The target is a NYN domain-containing protein from the Patescibacteria group.

Target sequence: MKRKAKVYIDGANIFYTQRKLGWSVDWVKAKIHLTKDYEIIEVRYYTGIKDHDEKMKRYLEYFDHIGIVAITKPLKKIRSTSGFIFKSNFDVEMTMDMLLDRTSTEDIILFSGDSDFQHLTRKLQTLGKRVIVYSSRKTLSWELKLAADRYVFLEDIRTEIERIKKPPPEGGVL

Starting binder sequence: QAEELYAKLDALKAKGYAILNELAATGGSDDDDDDDDDDDDDDYSGGSSASRARRRYLRRQLRKVLRQMYDASDELPALEQQ

Modelled complex:
């Protein structure tokens, strides 16, 4: 009997993690991988967006097509020593969404390595939930690793979840 | 009962998202100070000073909402075990 789970994906953290790994997650393959052990009730992806970002627009359309609920907000323009950078932080939104999980789900699957989720993780455990963290050996914080009920390194399941780019069209050189 | 507690949590979440939506609507166009909670300088100008004060107020309210959600959720296990 598979345990019911909700999946929460910290888009900014996973984007950073993918850059450190040198490969990207295919979220269809990741969902399939998770269904081996879980009945997946919902998948939420939290990400900031810039105005008129065509790549992000297509990415959000992809998520809608594969049944991932995208939670978005405008990226913040942050002053830095090299000019401006764009940031978004979803810790509060994710915290509120996870605390108020009224469904019969037993498990919370968190795609993030951010130590800011340590307190939430321990709180969810007092509410009878298990917290399973998916992250990288390179980016999983020590605090979150210690707090989680279980953790899975993306490197260890790469062959199951890696996004494979299409070869160029035939008109190009192979 | 548990139903009343869930209604309270629902109301708190709705309040939290309303605050977040207002912060998101204004945060991209102004300087986004990483929150100095003691920056309460009484500035007579109405423009950017009032906008910074409003955002600080909203962030304080958001932290209050989160604290209330954590506190209310503490009662869930006891009620559901009854």
């Amino acid at each position: 009997m598979k345990r019911k789970a909700k999946v929460y994906i910290d888009g900014a953290n996973i984007f950073y993690t993918q850059r450190k790994l040198g490969w990207s997650v295919d979220w269809v393959k990741a969902k399939i991988h998770l269904t081996k052990d879980y009945e997946i009730i919902e998948v939420r992806y939290y990400t900031g967006i810039k105005d008129h970002d065509e790549k992000m627009k297509r990415y959000l359309e992809y998520f809608d097509h594969i049944g991932i609920v995208a939670i978005t907000k405008p990226l913040k323009k942050i002053r830095s020593t090299s000019g401006f950078i764009f940031k978004s932080n979803f810790d509060v939104e994710m915290t509120m969404d996870m605390l108020l999980d009224r469904t019969s789900t037993e498990d919370i699957i968190l795609f993030s390595g951010d130590s800011d989720f340590q307190h939430l993780t321990r709180k969810l455990q007092t509410l009878g939930k298990r917290v399973i963290v998916y992250s990288s050996r390179k980016t999983l914080s020590w605090e979150l690793k210690l707090a989680a009920d279980r953790y899975v390194f993306l490197e260890d399941i790469r062959t199951e979840i890696e996004r494979i780019k299409k070869p160029p069209p035939e008109g190009g050189v192979l | 009962q548990a139903e009343e507690l869930y209604a309270k949590l629902d109301a708190l979440k709705a309040k939290g998202y309303a605050i977040l939506n207002e912060l998101a609507a204004t945060g991209g166009s102004d300087d986004d100070d990483d929150d100095d909670d003691d920056d309460d300088d009484d500035d007579y100008s109405g423009g950017s000073s009032a906008s910074r004060a409003r955002r600080r107020y909203l962030r304080r309210q958001l932290r209050k909402v989160l604290r209330q959600m954590y506190d209310a959720s503490d009662e869930l296990p006891a009620l559901e075990q009854q």

All structures here are computed, not measured, as is every judgment of whether a change strengthens, weakens or preserves binding.

## Mutant 1: Y70I

Tyr70, in the binder's second helix, lies against the target's Thr95, Leu99, His119 and Lys123 and shares a backbone hydrogen bond with that lysine. With Y70I, the predicted hold on the target is far looser. The complex can no longer be modelled reliably. A short, branched isoleucine probably cannot cover the surface that the ring spans, so the starting design remains the running best.

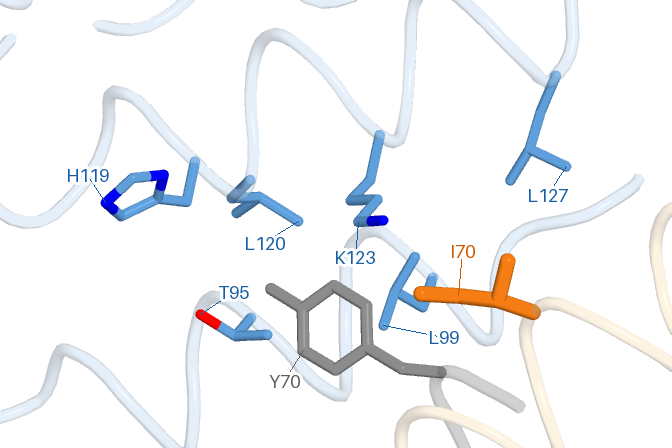
Y70I, with the old side chain in gray, the new one in orange and the target's Thr95, Leu99, His119, Leu120, Lys123 and Leu127 in blue. These views use one predicted model apiece and draw its polar contacts as dashes; the discussion ignores those that don't recur across predictions.

## Mutant 2: E3L

Glu3, early in the binder's first helix, has no lasting contact with the target. The E3L variant shows reduced predicted binding and is dropped. Leucine finds no partner either, although the binder's Met69 now touches the target's Leu100. The contacts do not explain the loss; removing a negative charge near the target's Arg102 is one possibility.

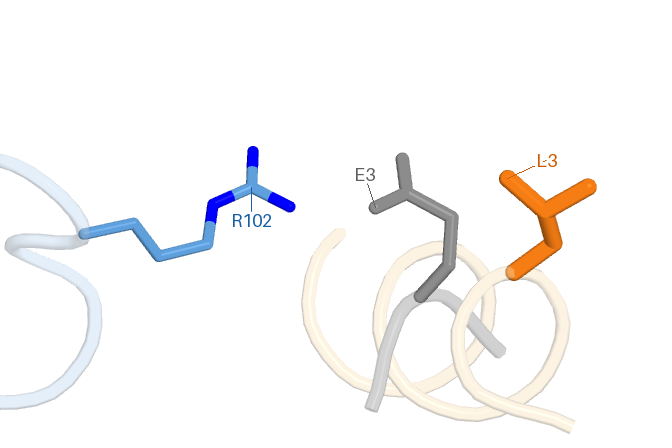
E3L beside the target's Arg102.

## Mutant 3: R59Q

Arg59, in the binder's second helix, also lacks a regular partner on the target. In the presence of R59Q, computed binding appears essentially unaffected. The binder shifts its position, but glutamine stays unengaged, suggesting that this charge contributes little. The swap is not kept.

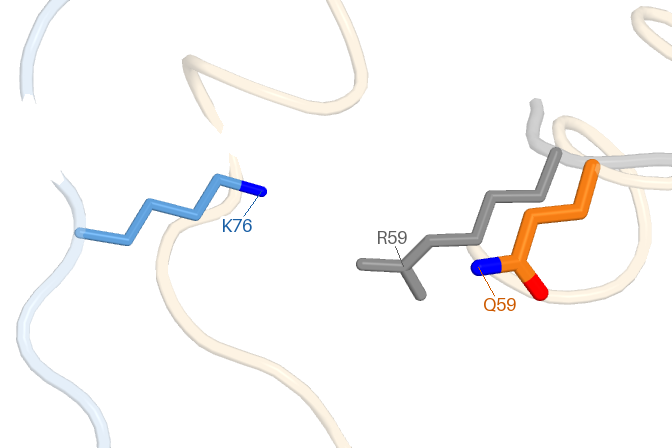
R59Q with the target's Lys76.

## Mutant 4: Y70W

This swap returns to the binder's Tyr70 and its patch of target residues Thr95, Leu99, His119 and Lys123. Modelled against the target, Y70W gives no real change in affinity. Tryptophan keeps the packing and backbone hydrogen bond with Lys123 and trades the other neighbours for the target's Leu120. Taken with the isoleucine result, this suggests a need for a broad aromatic side chain, with some freedom in how it lies. Tyrosine stays.

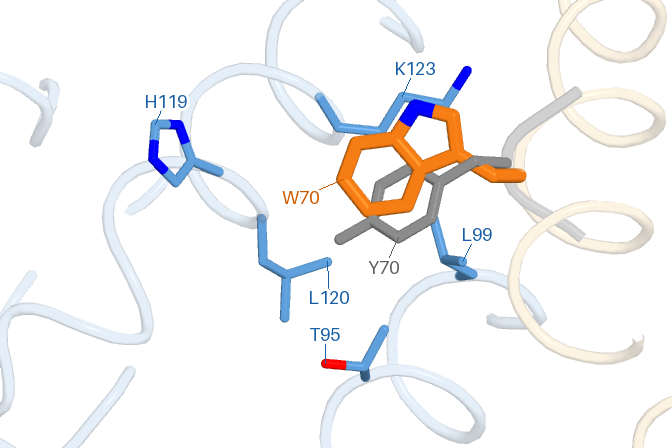
Y70W among the target's Thr95, Leu99, His119, Leu120 and Lys123.

## Mutant 5: L66F

Leu66, a turn before Tyr70 in the binder, rests on the target's Val92. When L66F is introduced into the running best, predicted binding is greatly weakened. No dependable docking emerges, perhaps because a rigid ring cannot fit where leucine does. Leucine is retained.

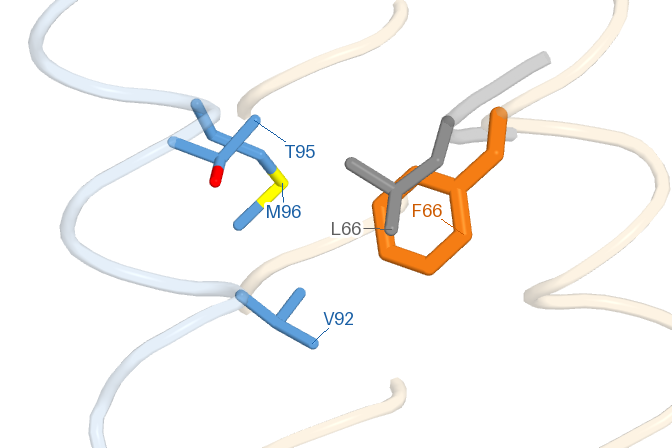
L66F laid onto the earlier design's pose, with the target's Val92, Thr95 and Met96.

## Mutant 6: Y17N/L66A

The binder's Tyr17, in the first helix, leans on the target's Glu93 and Met96 and hydrogen-bonds to Asp97, while Leu66 covers the target's Val92. Y17N/L66A leaves the computed hold much looser, and the binder's placement becomes uncertain. Both swaps shorten side chains facing the same target helix, which plausibly strips away packing, but their shares cannot be separated. Neither is carried forward.

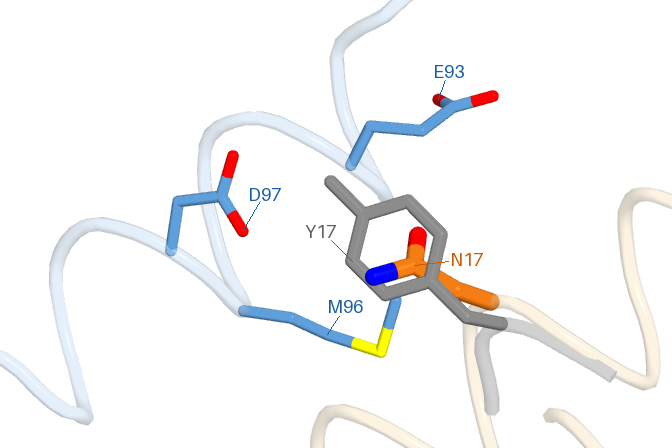
Y17N laid onto the earlier design's pose, with the target's Glu93, Met96 and Asp97.

## Mutant 7: K13I

Lys13, in the binder's first helix, forms a salt bridge with the target's Asp97 and also lies against Leu100. The K13I variant shows lower predicted binding and is set aside. There is no trustworthy model of its contacts. Isoleucine might suit Leu100, but it offers the aspartate no polar partner, which is a likely cost.

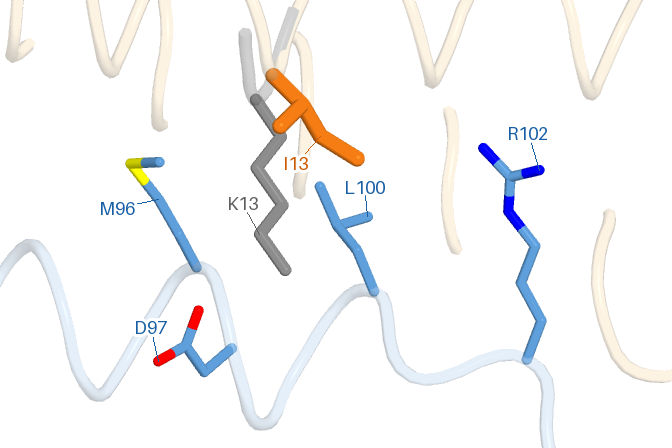
K13I near the target's Met96, Asp97, Leu100 and Arg102.

## Mutant 8: K13R/D74I

Here two salt-bridging binder residues change: Lys13, paired with the target's Asp97, and Asp74 in the second helix, paired with the target's Lys123. With K13R/D74I, computed binding appears sharply diminished, and the complex has no well-defined arrangement. Isoleucine cannot replace the charge of Asp74, and arginine, though still positive, may fit poorly. Either could be responsible, and both are discarded.

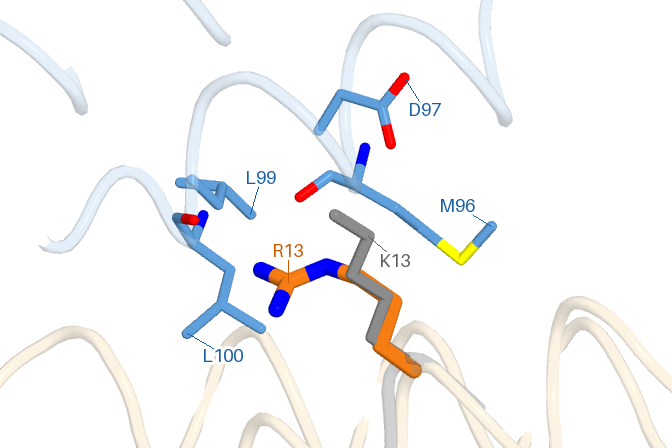
K13R laid onto the earlier design's pose, with the target's Met96, Asp97, Leu99 and Leu100.

## Mutant 9: K13H

The binder's Lys13, between the target's Asp97 and Leu100, now changes to histidine. K13H gives a predicted gain in affinity and becomes the running best. His13 hydrogen-bonds to Asp97 and packs against both Met96 and Leu100 of the target. Elsewhere the binder's Met69 picks up the target's Leu99, while Leu9 eases off the target's Leu100 and Tyr70 loses its backbone hydrogen bond.

A full salt bridge at position 13 therefore seems unnecessary. The compact ring probably succeeds by serving the aspartate, as isoleucine cannot, while covering more of the nonpolar surface beside it than lysine does.

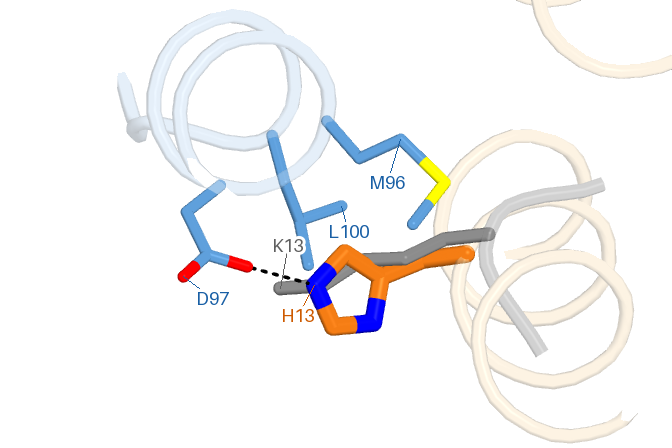
K13H against the target's Met96, Asp97 and Leu100.

## Mutant 10: L9I/M69L

In the running best, Leu9 of the first helix only grazes the target's Leu100, and Met69 of the second sits on the target's Met96 and Leu99. When L9I/M69L is introduced, predicted binding is severely weakened, so the pair is rejected. Yet Ile9 packs against Leu100, Leu69 keeps the methionine's partners, and the only contact lost is between the binder's Ser73 and the target's Leu127. That hardly accounts for so large a drop. The altered branching may disturb how the helices seat, but neither swap can be singled out.

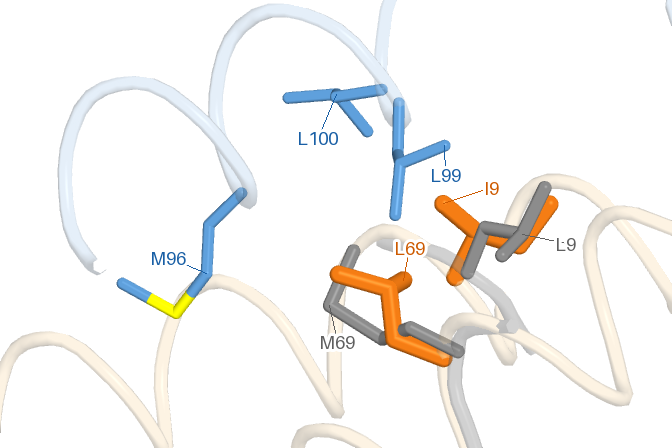
M69L and L9I with the target's Met96, Leu99 and Leu100.

## Mutant 11: L66A/E80Y

The binder's Leu66 now touches the target's Met96 as well as Val92, whereas Glu80, near the end of the second helix, holds nothing on the target. Under L66A/E80Y the modelled grip is far looser, and the running best stands. Ala66 scarcely reaches Val92, Tyr80 finds no partner, and the binder shifts, bringing its Leu76 onto the target's Leu127. Lost packing at 66 is the likelier cause, since both mutants carrying L66A fare badly, though that swap is never tested alone.

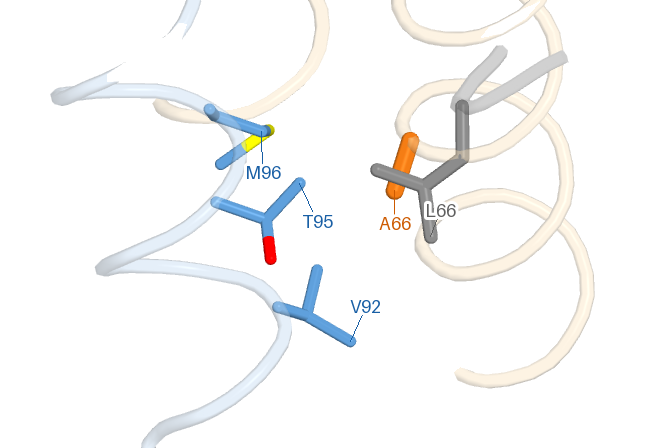
L66A facing the target's Val92, Thr95 and Met96.

## Mutant 12: D10E/S73V

Asp10, in the binder's first helix, makes a salt bridge with the target's Arg102, and Ser73, in the second, touches the target's Leu127. The D10E/S73V variant shows improved predicted binding, and both swaps join His13 in the running best. Val73 contacts the target's Leu99, Lys123 and Leu127. Glu10 lies against the target's Leu100, while the binder's Glu3 takes over the salt bridge to Arg102.

Valine plausibly suits a site lined by leucines and a lysine's hydrocarbon stem better than serine does, and glutamate's extra methylene may help it reach Leu100. The credit cannot be divided between them.

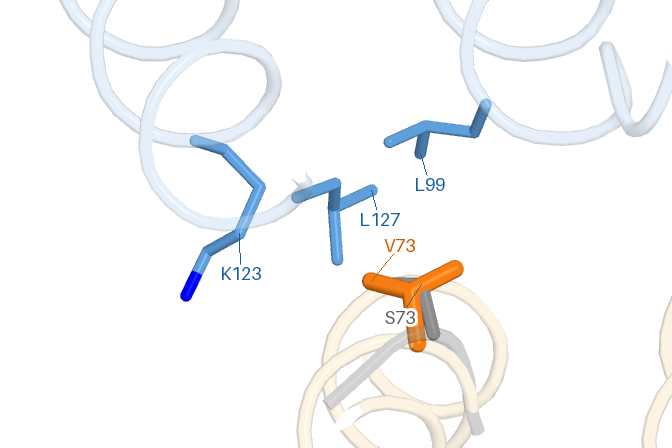
S73V among the target's Leu99, Lys123 and Leu127.

## Mutant 13: P77V

Pro77, late in the binder's second helix, rests against the target's Leu127. In the presence of P77V, computed binding appears enhanced, making this the new running best. Val77 packs on the target's Thr126 instead. The binder's Val73 lets go of the target's Leu99, and Asp30, in the binder's loop, gains packing and a salt bridge with the target's Lys76. Valine restores the backbone NH that proline lacks, so a more regular helix may matter as much as the new contact.

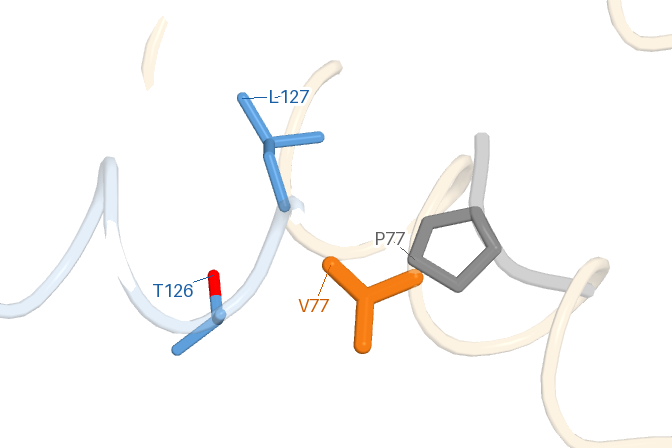
P77V next to the target's Thr126 and Leu127.

## Mutant 14: D33N

Asp33 belongs to the binder's acidic loop and makes no consistent contact with the target. D33N gives no appreciable change in predicted affinity and is not adopted. Asparagine is equally unengaged. The link between the binder's Asp30 and the target's Lys76 disappears at no evident cost, suggesting that it carries little weight.

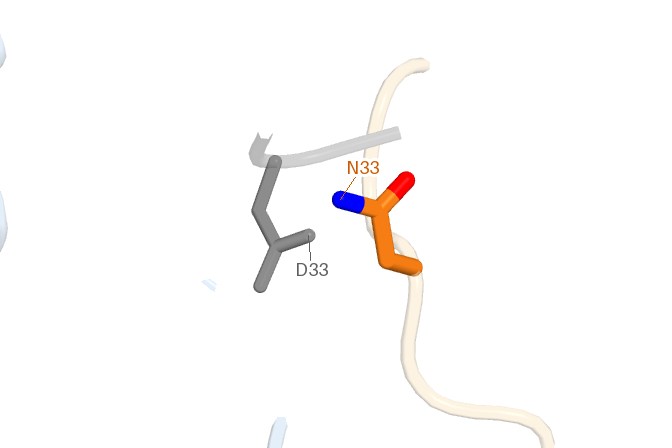
D33N, with the old binder laid onto the new pose and no target residue close enough to draw.

## Mutant 15: E4Q

Glu4, near the start of the binder's first helix, is likewise without a stable target partner. When E4Q is introduced, predicted binding is left essentially unchanged, and glutamate stays. Gln4 gains no contact, and the binder's Asp30 again parts from the target's Lys76, supporting the idea that this pairing is dispensable.

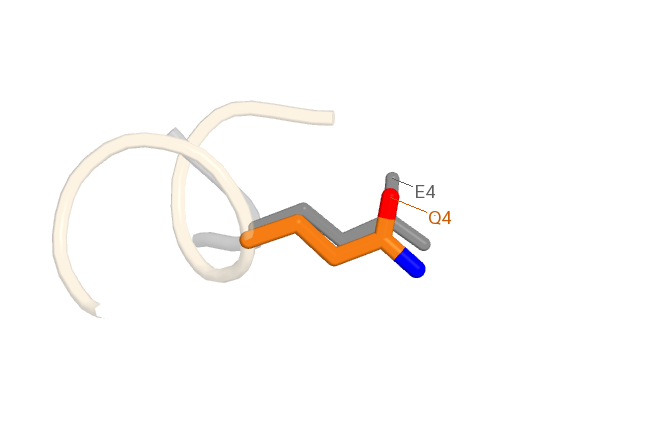
E4Q, with no target residue close enough to draw.

## What the target wants

The best design overall is mutant 13, which carries D10E/K13H/S73V/P77V. It has a confidently modelled interface and is predicted to bind far better than the starting design.

Final binder sequence: QAEELYAKLEALHAKGYAILNELAATGGSDDDDDDDDDDDDDDYSGGSSASRARRRYLRRQLRKVLRQMYDAVDELVALEQQ

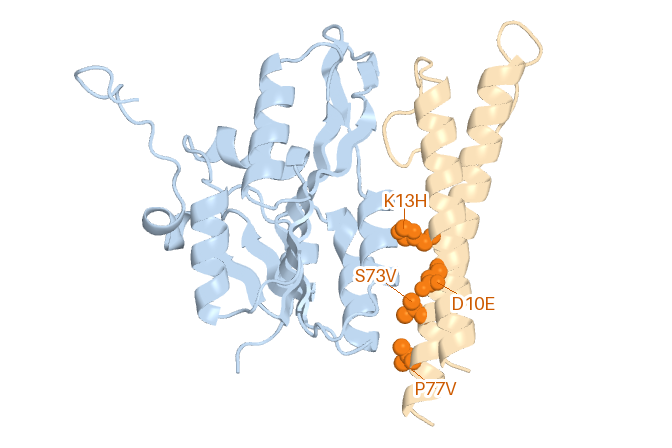
The whole final complex, with the target in pale blue, the binder in pale orange and the side chains that differ from the start as orange spheres.

The predictions favor two binder helices covering a largely nonpolar, helical face of the target, with polar partners for the charges at its rim. On the binder's first helix, position 13 does best with histidine, which packs on the target's Met96 and Leu100 while hydrogen-bonding to Asp97. Tyr17 similarly combines packing with a bond to that aspartate. The binder's Glu10 adds cover on the target's Leu100, and its Glu3 and Tyr6 meet the target's Arg102.

On the second helix, the models favor leucine at 66 over the target's Val92, alongside the binder's Leu20 and Leu62, whose own contributions are untested. Position 70 prefers a large aromatic, either tyrosine or tryptophan. Small nonpolar valines suit 73 and 77, facing the target's Lys123, Leu127 and Thr126, although Val73 is only assessed together with Glu10. The binder's Met69, and its Asp74 opposite the target's Lys123, are prudent to keep, since each is replaced only in a double mutant that fares poorly.

The predictions argue against isoleucine at binder positions 13 or 70, leucine at 3, proline at 77, and phenylalanine or probably alanine at 66. Neutralizing the binder's charges at 4, 33 or 59, which have no steady target partner, makes little computed difference.